# Editing a minibinder against a bacterial four-helix bundle

The target was a bacterial four-helix bundle protein, possibly one domain of a larger chain.

Target sequence: MPQSGGGNIKTYRDLVAWQKAISLAEIVYGATRDFPETERFGLVSQMRRAAVSVPANIAEGHGRGRKAEFRRFLGIARGSLFELQTHAELARRLGWLSGDSLNEVRERCHEVDAVLAGLIRAVDKWTA

The starting binder had 64 residues: MKIFAYQLTDNRYAAGLLDEDDDDDYITFYVYDKKGELKEVKLPKEIEDKDPEEIKEEIKKKLQ

Predicted starting complex, target first:
Amino acid sequence: MPQSGGGNIKTYRDLVAWQKAISLAEIVYGATRDFPETERFGLVSQMRRAAVSVPANIAEGHGRGRKAEFRRFLGIARGSLFELQTHAELARRLGWLSGDSLNEVRERCHEVDAVLAGLIRAVDKWTA
Amino acid sequence: MKIFAYQLTDNRYAAGLLDEDDDDDYITFYVYDKKGELKEVKLPKEIEDKDPEEIKEEIKKKLQ
């Protein structure tokens, strides 16, 4: 077995951006649990898809093994994060998400975005 | 390509990239916060073999 104690990222699971993104997805699943049954294939599905897409794209970009591909997939992940925030805002306006729940989702999204934006900047400096 | 991405403190993060095609003897880590502040820390390539907590401590030492 290859030595795993090298202190660096061996898999996408070791990336802090991925870790926080997967935690965000868990929060979104919780926040959408009590939405109306009529929205199971509507806004519930849309919000959960966007939330899962964030860590999924981080992982895929990492798995591609090239700086340009990693950068591209980080951008896609960031886009999904903005899409999720739009869905959460709509859910709040429709009365399905409390103000406190919206604030929690937004705070987590802002945290993930800060980590993603910084990672993108790092990749951009390395590829320039 | 090896990617390093750590949380150093509640509000500070580090990202480093190691490209095997690069001749440099160091890894540049970009240290940033939620406000977008960016600093560079260079560590010897040999740190790639260290535990994440050890790497984080080395980054923090360079920031002092």
């Amino acid at each position: 077995m290859p030595q795993s104690g090298g202190g660096n990222i061996k898999t996408y699971r070791d990336l802090v951006a991925w870790q926080k993104a997967i935690s965000l997805a868990e929060i979104v699943y919780g926040a959408t649990r009590d939405f109306p049954e009529t929205e199971r294939f509507g806004l519930v599905s849309q919000m959960r898809r966007a939330a899962v897409s964030v860590p999924a794209n981080i992982a895929e970009g990492h798995g591609r093994g090239r700086k340009a591909e990693f950068r591209r997939f980080l951008g896609i992940a960031r886009g999904s994060l903005f899409e999720l925030q739009t869905h959460a805002e709509l859910a709040r306006r429709l009365g399905w998400l409390s103000g406190d729940s919206l604030n929690e989702v937004r705070e987590r999204c802002h945290e993930v975005d800060a980590v993603l934006a910084g990672l993108i900047r790092a990749v951009d400096k390395w590829t320039a | 390509m090896k990617i390093f991405a750590y949380q150093l403190t509640d509000n500070r993060y580090a990202a480093g990239l190691l490209d095997e095609d690069d001749d440099d003897d160091y890894i540049t880590f970009y240290v940033y916060d939620k406000k977008g502040e960016l600093k560079e820390v260079k560590l010897p390539k040999e740190i790639e073999d260290k535990d994440p907590e050890e790497i984080k401590e080395e980054i923090k030492k360079k920031l002092q």

The site combined nonpolar target residues such as L15, V16, F70, V115 and W126 with basic ones such as K20, R66, K67, R121 and K125. The binder met it mainly through its strands and nearby loops. All structures and binding outcomes here were computed, not measured.

## Step 1: M1Q/Y30E/G36W/L38Q

M1Q/Y30E/G36W/L38Q was likely a major setback. The binder's M1 had rested on target G65, R66 and K67, its Y30 and L38 had both met target K125, and its G36 backbone had hydrogen-bonded to target R121. The variant could not be placed reliably, and no single edit could be blamed.

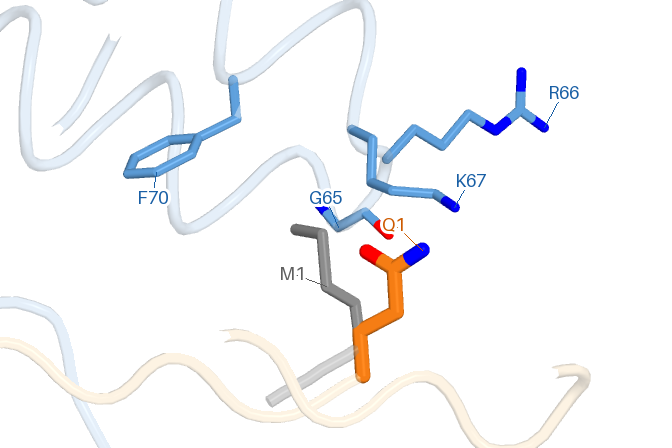
M1Q laid onto the earlier pose, with the old side chain gray, the new one orange, and target G65, R66, K67 and F70 blue. Throughout, dashed lines are the polar contacts of just the one model drawn; only those that persist from model to model count as bonds in the text.

## Step 2: G16L

G16L left the predicted hold on the target far looser than the running best's. This strand 2 glycine had made no steady target contact, yet leucine gave no trustworthy binding pose. The contacts did not explain why; perhaps the binder's own fold needed glycine there.

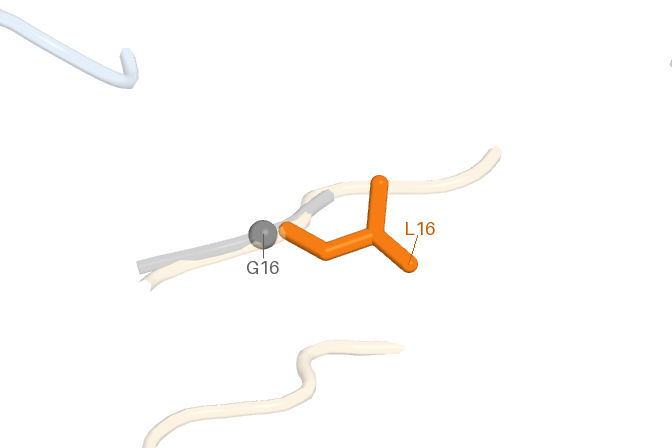
G16L, with no target residue near enough to draw.

## Step 3: A5S

Against the running best, A5S likely won on binding, and it was carried forward. Both residues, in strand 1, packed against target L15. Alanine had bonded backbone to backbone with target V16, and serine also hydrogen-bonded to that backbone. A small hydroxyl plausibly suited the exposed main chain without disturbing the packing.

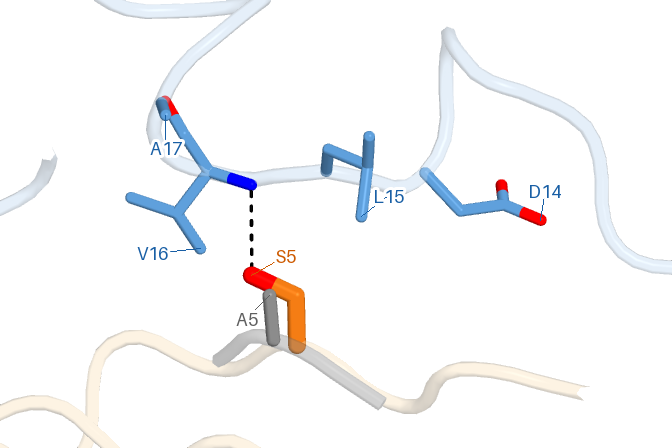
A5S beside target D14, L15, V16 and A17.

## Step 4: Y13W/A15S/G16N/G36S

Given Y13W/A15S/G16N/G36S, the binder was predicted to bind far worse. Its Y13 had covered target V16 and V115, and its A15 had met target W126; afterward, no dependable pose emerged. Replacing the binder's G16 was a suspect, given step 2, but any of the edits could have contributed.

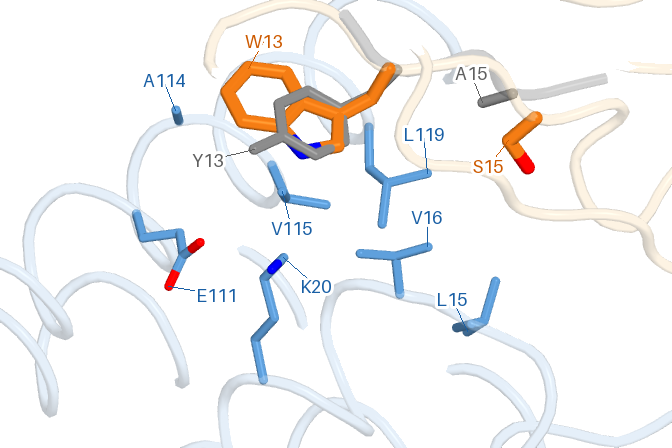
Y13W and A15S near target V16, K20, V115 and L119.

## Step 5: L17V

Predicted affinity after L17V stood below that of the running best. Leucine had reached from strand 2 to target K67 and W126, whereas valine met target A122 and V123. The pose shifted, and the binder's M1 lost target G65, R66 and F70. Valine was probably too short to hold the original arrangement.

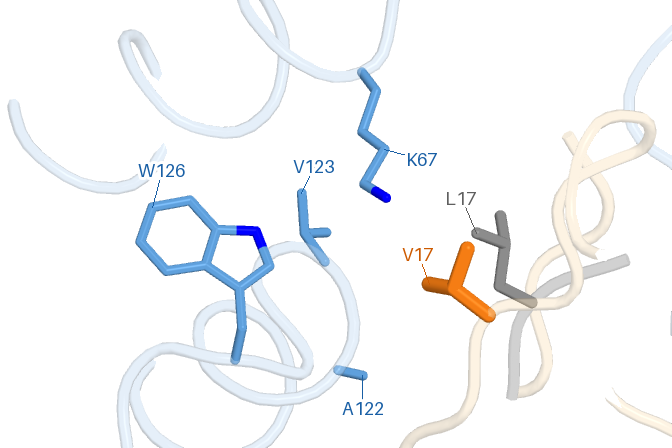
L17V among target K67, A122, V123 and W126.

## Step 6: Y32L

Y32L was likely a severe setback. In strand 3, tyrosine had lain across target V115, G118 and L119 and hydrogen-bonded to the V115 backbone. Leucine met only target A117. Glycine leaves a shallow hollow on a helix, and a flat ring with a polar tip probably fitted this one better.

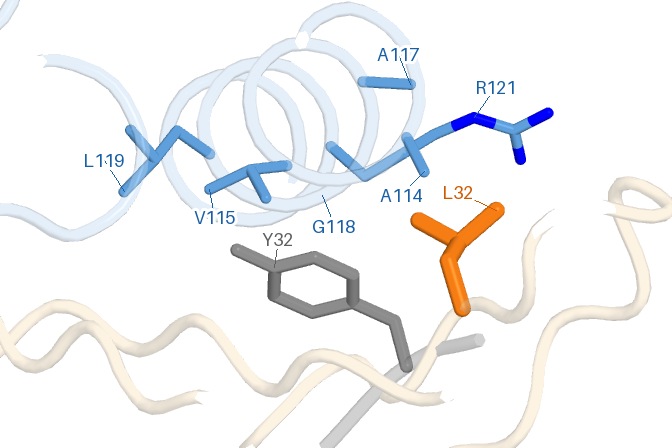
Y32L beside target V115, A117, G118 and L119.

## Step 7: L17F

L17F left the modelled hold tighter than the running best's and was kept alongside A5S. Phenylalanine gave up target K67, retained W126 and added L119, A122 and V123. The binder's M1 also gained target W126, although its G36 lost the bond to target R121. The larger ring seemed to fill this nonpolar patch better than leucine or valine.

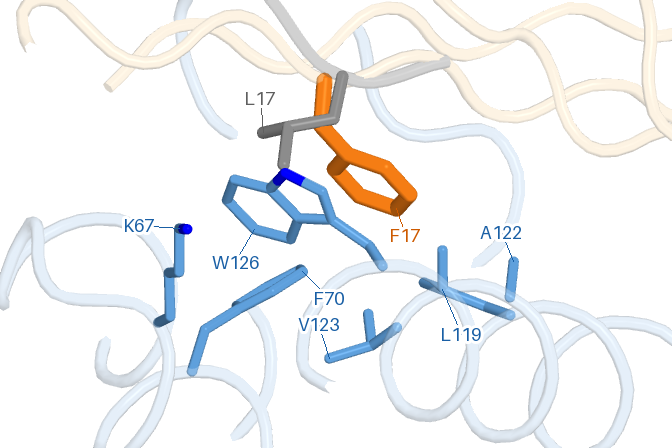
L17F among target K67, F70, L119, A122, V123 and W126.

## Step 8: Y32S

Against the running best, Y32S likely lost on binding. Serine traded tyrosine's contacts with target V115, G118 and L119 for packing and a hydrogen bond to the backbone at target A114. The binder shifted, and its I3 paired with the backbone of target N8. Those new contacts apparently could not make up for the ring.

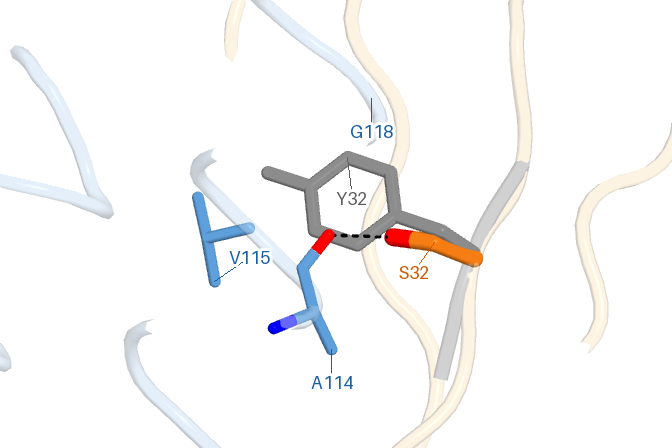
Y32S near target A114, V115 and G118, with the old binder laid onto the new pose.

## Step 9: A15N

With A15N, the binder was expected to bind about as before, and the edit was not kept. In strand 2, alanine had only grazed target L119 and A122, while asparagine packed against L119. The binder's Y32 swapped its packing on that leucine for a hydrogen bond to its backbone, so gains and losses may have cancelled.

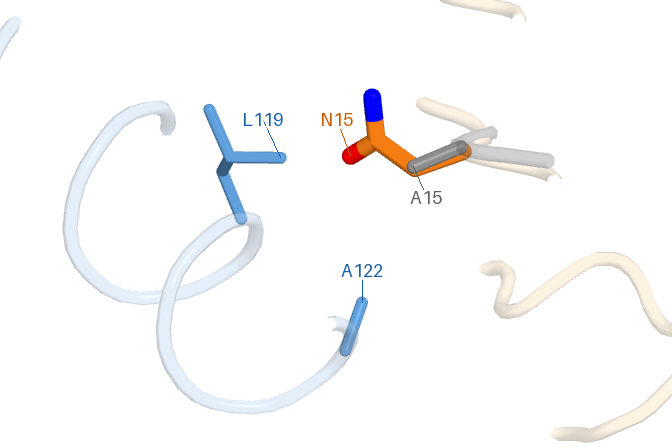
A15N beside target L119 and A122.

## Step 10: Y6W/F17L/Y30L/D33Y

Computed affinity after Y6W/F17L/Y30L/D33Y stood far below that of the running best. Binder position 17 lost target L119, A122 and V123, position 30 lost target K125 and W126, and the pose moved. The new rings at 6 and 33 found little or nothing to touch. Undoing step 7 probably accounted for part of the loss.

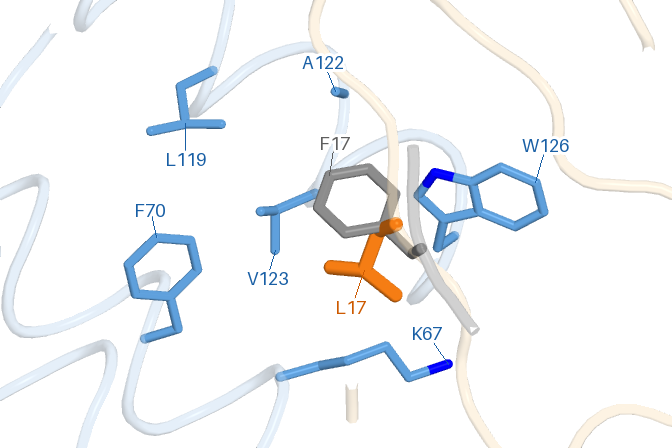
F17L among target K67, F70, L119, A122, V123 and W126.

## Step 11: D49E

D49E was likely a wash and was not kept. Neither acid, in the binder's first helix, held a steady contact with the target, so a longer side chain of the same charge presumably had little to change.

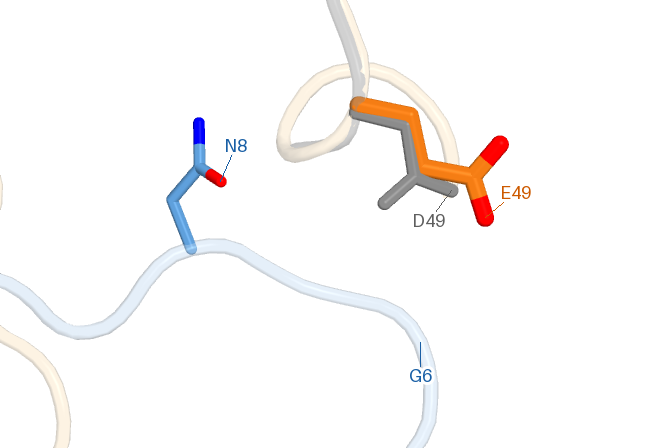
D49E near target G6 and N8.

## Step 12: M1E

M1E left the predicted hold looser than the running best's. The N-terminal methionine had nestled against target G65, R66, K67 and W126, but glutamate only brushed G65. Despite the nearby positive charges, this spot seemed to favor nonpolar packing, which the long carbon stems of arginine and lysine can support.

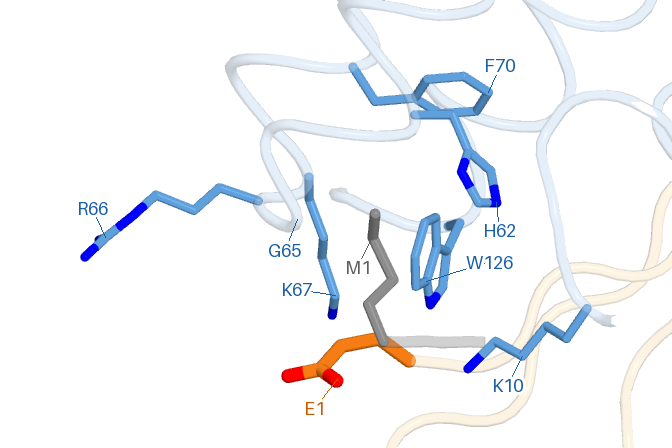
M1E near target G65, R66, K67, F70 and W126.

## Step 13: L18I/D33N/E48L/D49E

Against the running best, L18I/D33N/E48L/D49E likely won on binding, and all four edits were carried forward. The binder's I18, L48 and E49 only skimmed target W126, N8 and G5, respectively, and its N33 made no steady contact. Elsewhere, its Q7 gained packing on target V16, and its D19 exchanged a salt bridge to target K67 for packing on target W126. The benefit may have been indirect, and no one edit could be credited.

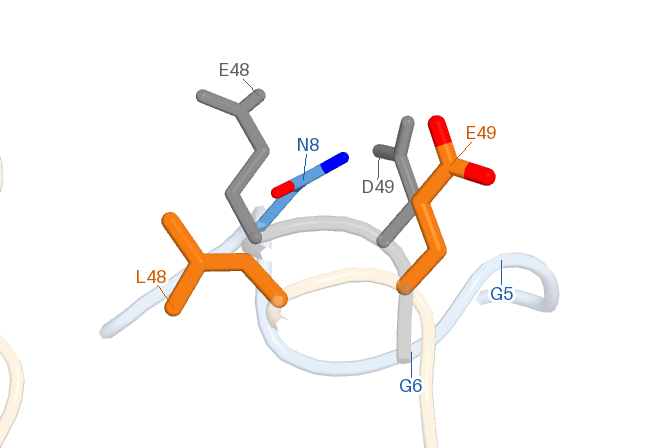
E48L and D49E near target G5, G6 and N8.

## Step 14: E49D

Given E49D, the binder was predicted to bind much the same, so glutamate stayed. The reversal removed only a glancing touch on target G5. As in step 11, the choice between these acids appeared to matter little.

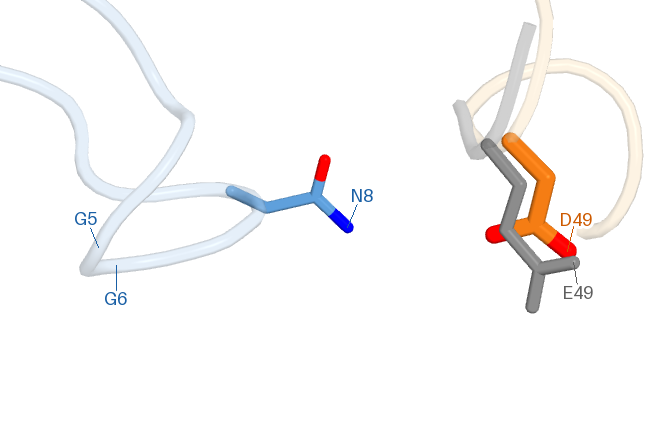
E49D near target G5, G6 and N8.

## Step 15: I3R/E40Q/L48G/K50L

Modelled affinity after I3R/E40Q/L48G/K50L stood far below that of the running best. In strand 1, isoleucine had packed against target L15 and F70. Arginine lost L15 but formed hydrogen bonds with target I9 and H62, while the binder's M1 came off target G65 and R66. The other edited positions had scarcely touched the target. Arginine may have disrupted the packing, though glycine could also have weakened the binder's helix.

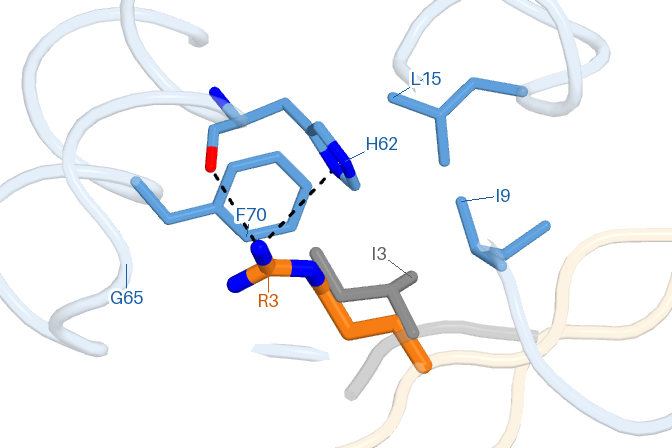
I3R among target I9, L15, H62, G65 and F70.

## Step 16: Y30I

Y30I was likely a setback. In strand 3, isoleucine kept tyrosine's contacts with target A122 and K125 but missed W126, and the binder's F17 lost target L119. The ring's longer reach probably helped hold this cluster together.

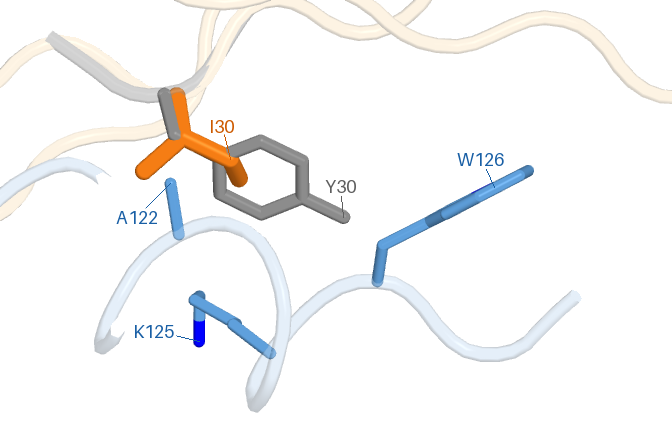
Y30I beside target A122, K125 and W126.

## Step 17: A15T

A15T left the computed hold looser than the running best's. Threonine pressed on target L119, which alanine had only grazed, but the binder's F17 lost that residue and its Y32 lost the bond to target V115. Since asparagine had been tolerated, the trouble was probably threonine's branching next to the backbone rather than size alone.

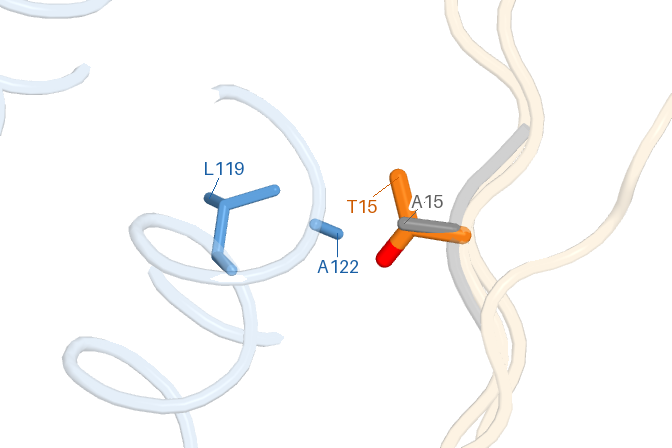
A15T beside target L119 and A122.

## Step 18: L48T

Against the running best, L48T likely tied on binding, and leucine stayed. Both residues made only marginal contact with target N8 from the binder's helix, suggesting that leucine's nonpolar bulk was not needed there.

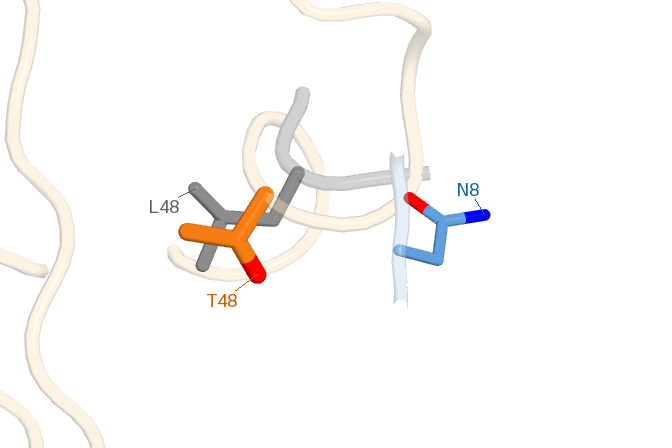
L48T near target N8.

## The overall best design

The best design came from step 13 and carried A5S/L17F/L18I/D33N/E48L/D49E. It was predicted to bind far better than the start, with a confidently modelled interface.

Final sequence: MKIFSYQLTDNRYAAGFIDEDDDDDYITFYVYNKKGELKEVKLPKEILEKDPEEIKEEIKKKLQ

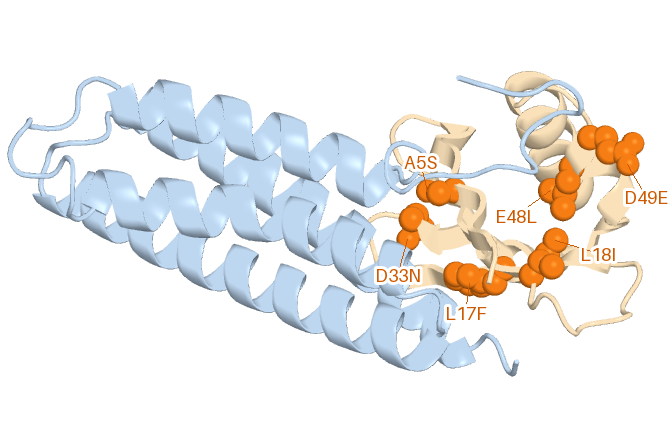
The final complex, with the target pale blue, the binder pale orange, and side chains that differ from the start as orange spheres.

## What this target wanted from a binder

The predictions favored aromatic side chains along the target's C-terminal helix and tail. The binder's F17 covered target L119, A122, V123 and W126, its Y30 spanned target A122, K125 and W126, and its Y32 lay over target G118 while bonding to the V115 backbone. Near the binder's N terminus, they favored methionine over glutamate at position 1 and serine at 5, beside the target's V16 backbone. Isoleucine at 3 supplied nonpolar packing, though it was never tested alone.

The predictions argued against shrinking those aromatics, putting threonine between them at binder position 15, or replacing the binder's G16, despite its lack of steady contacts. The margins were more forgiving: leucine or threonine at binder position 48, and either acid at 49, gave similar predicted binding.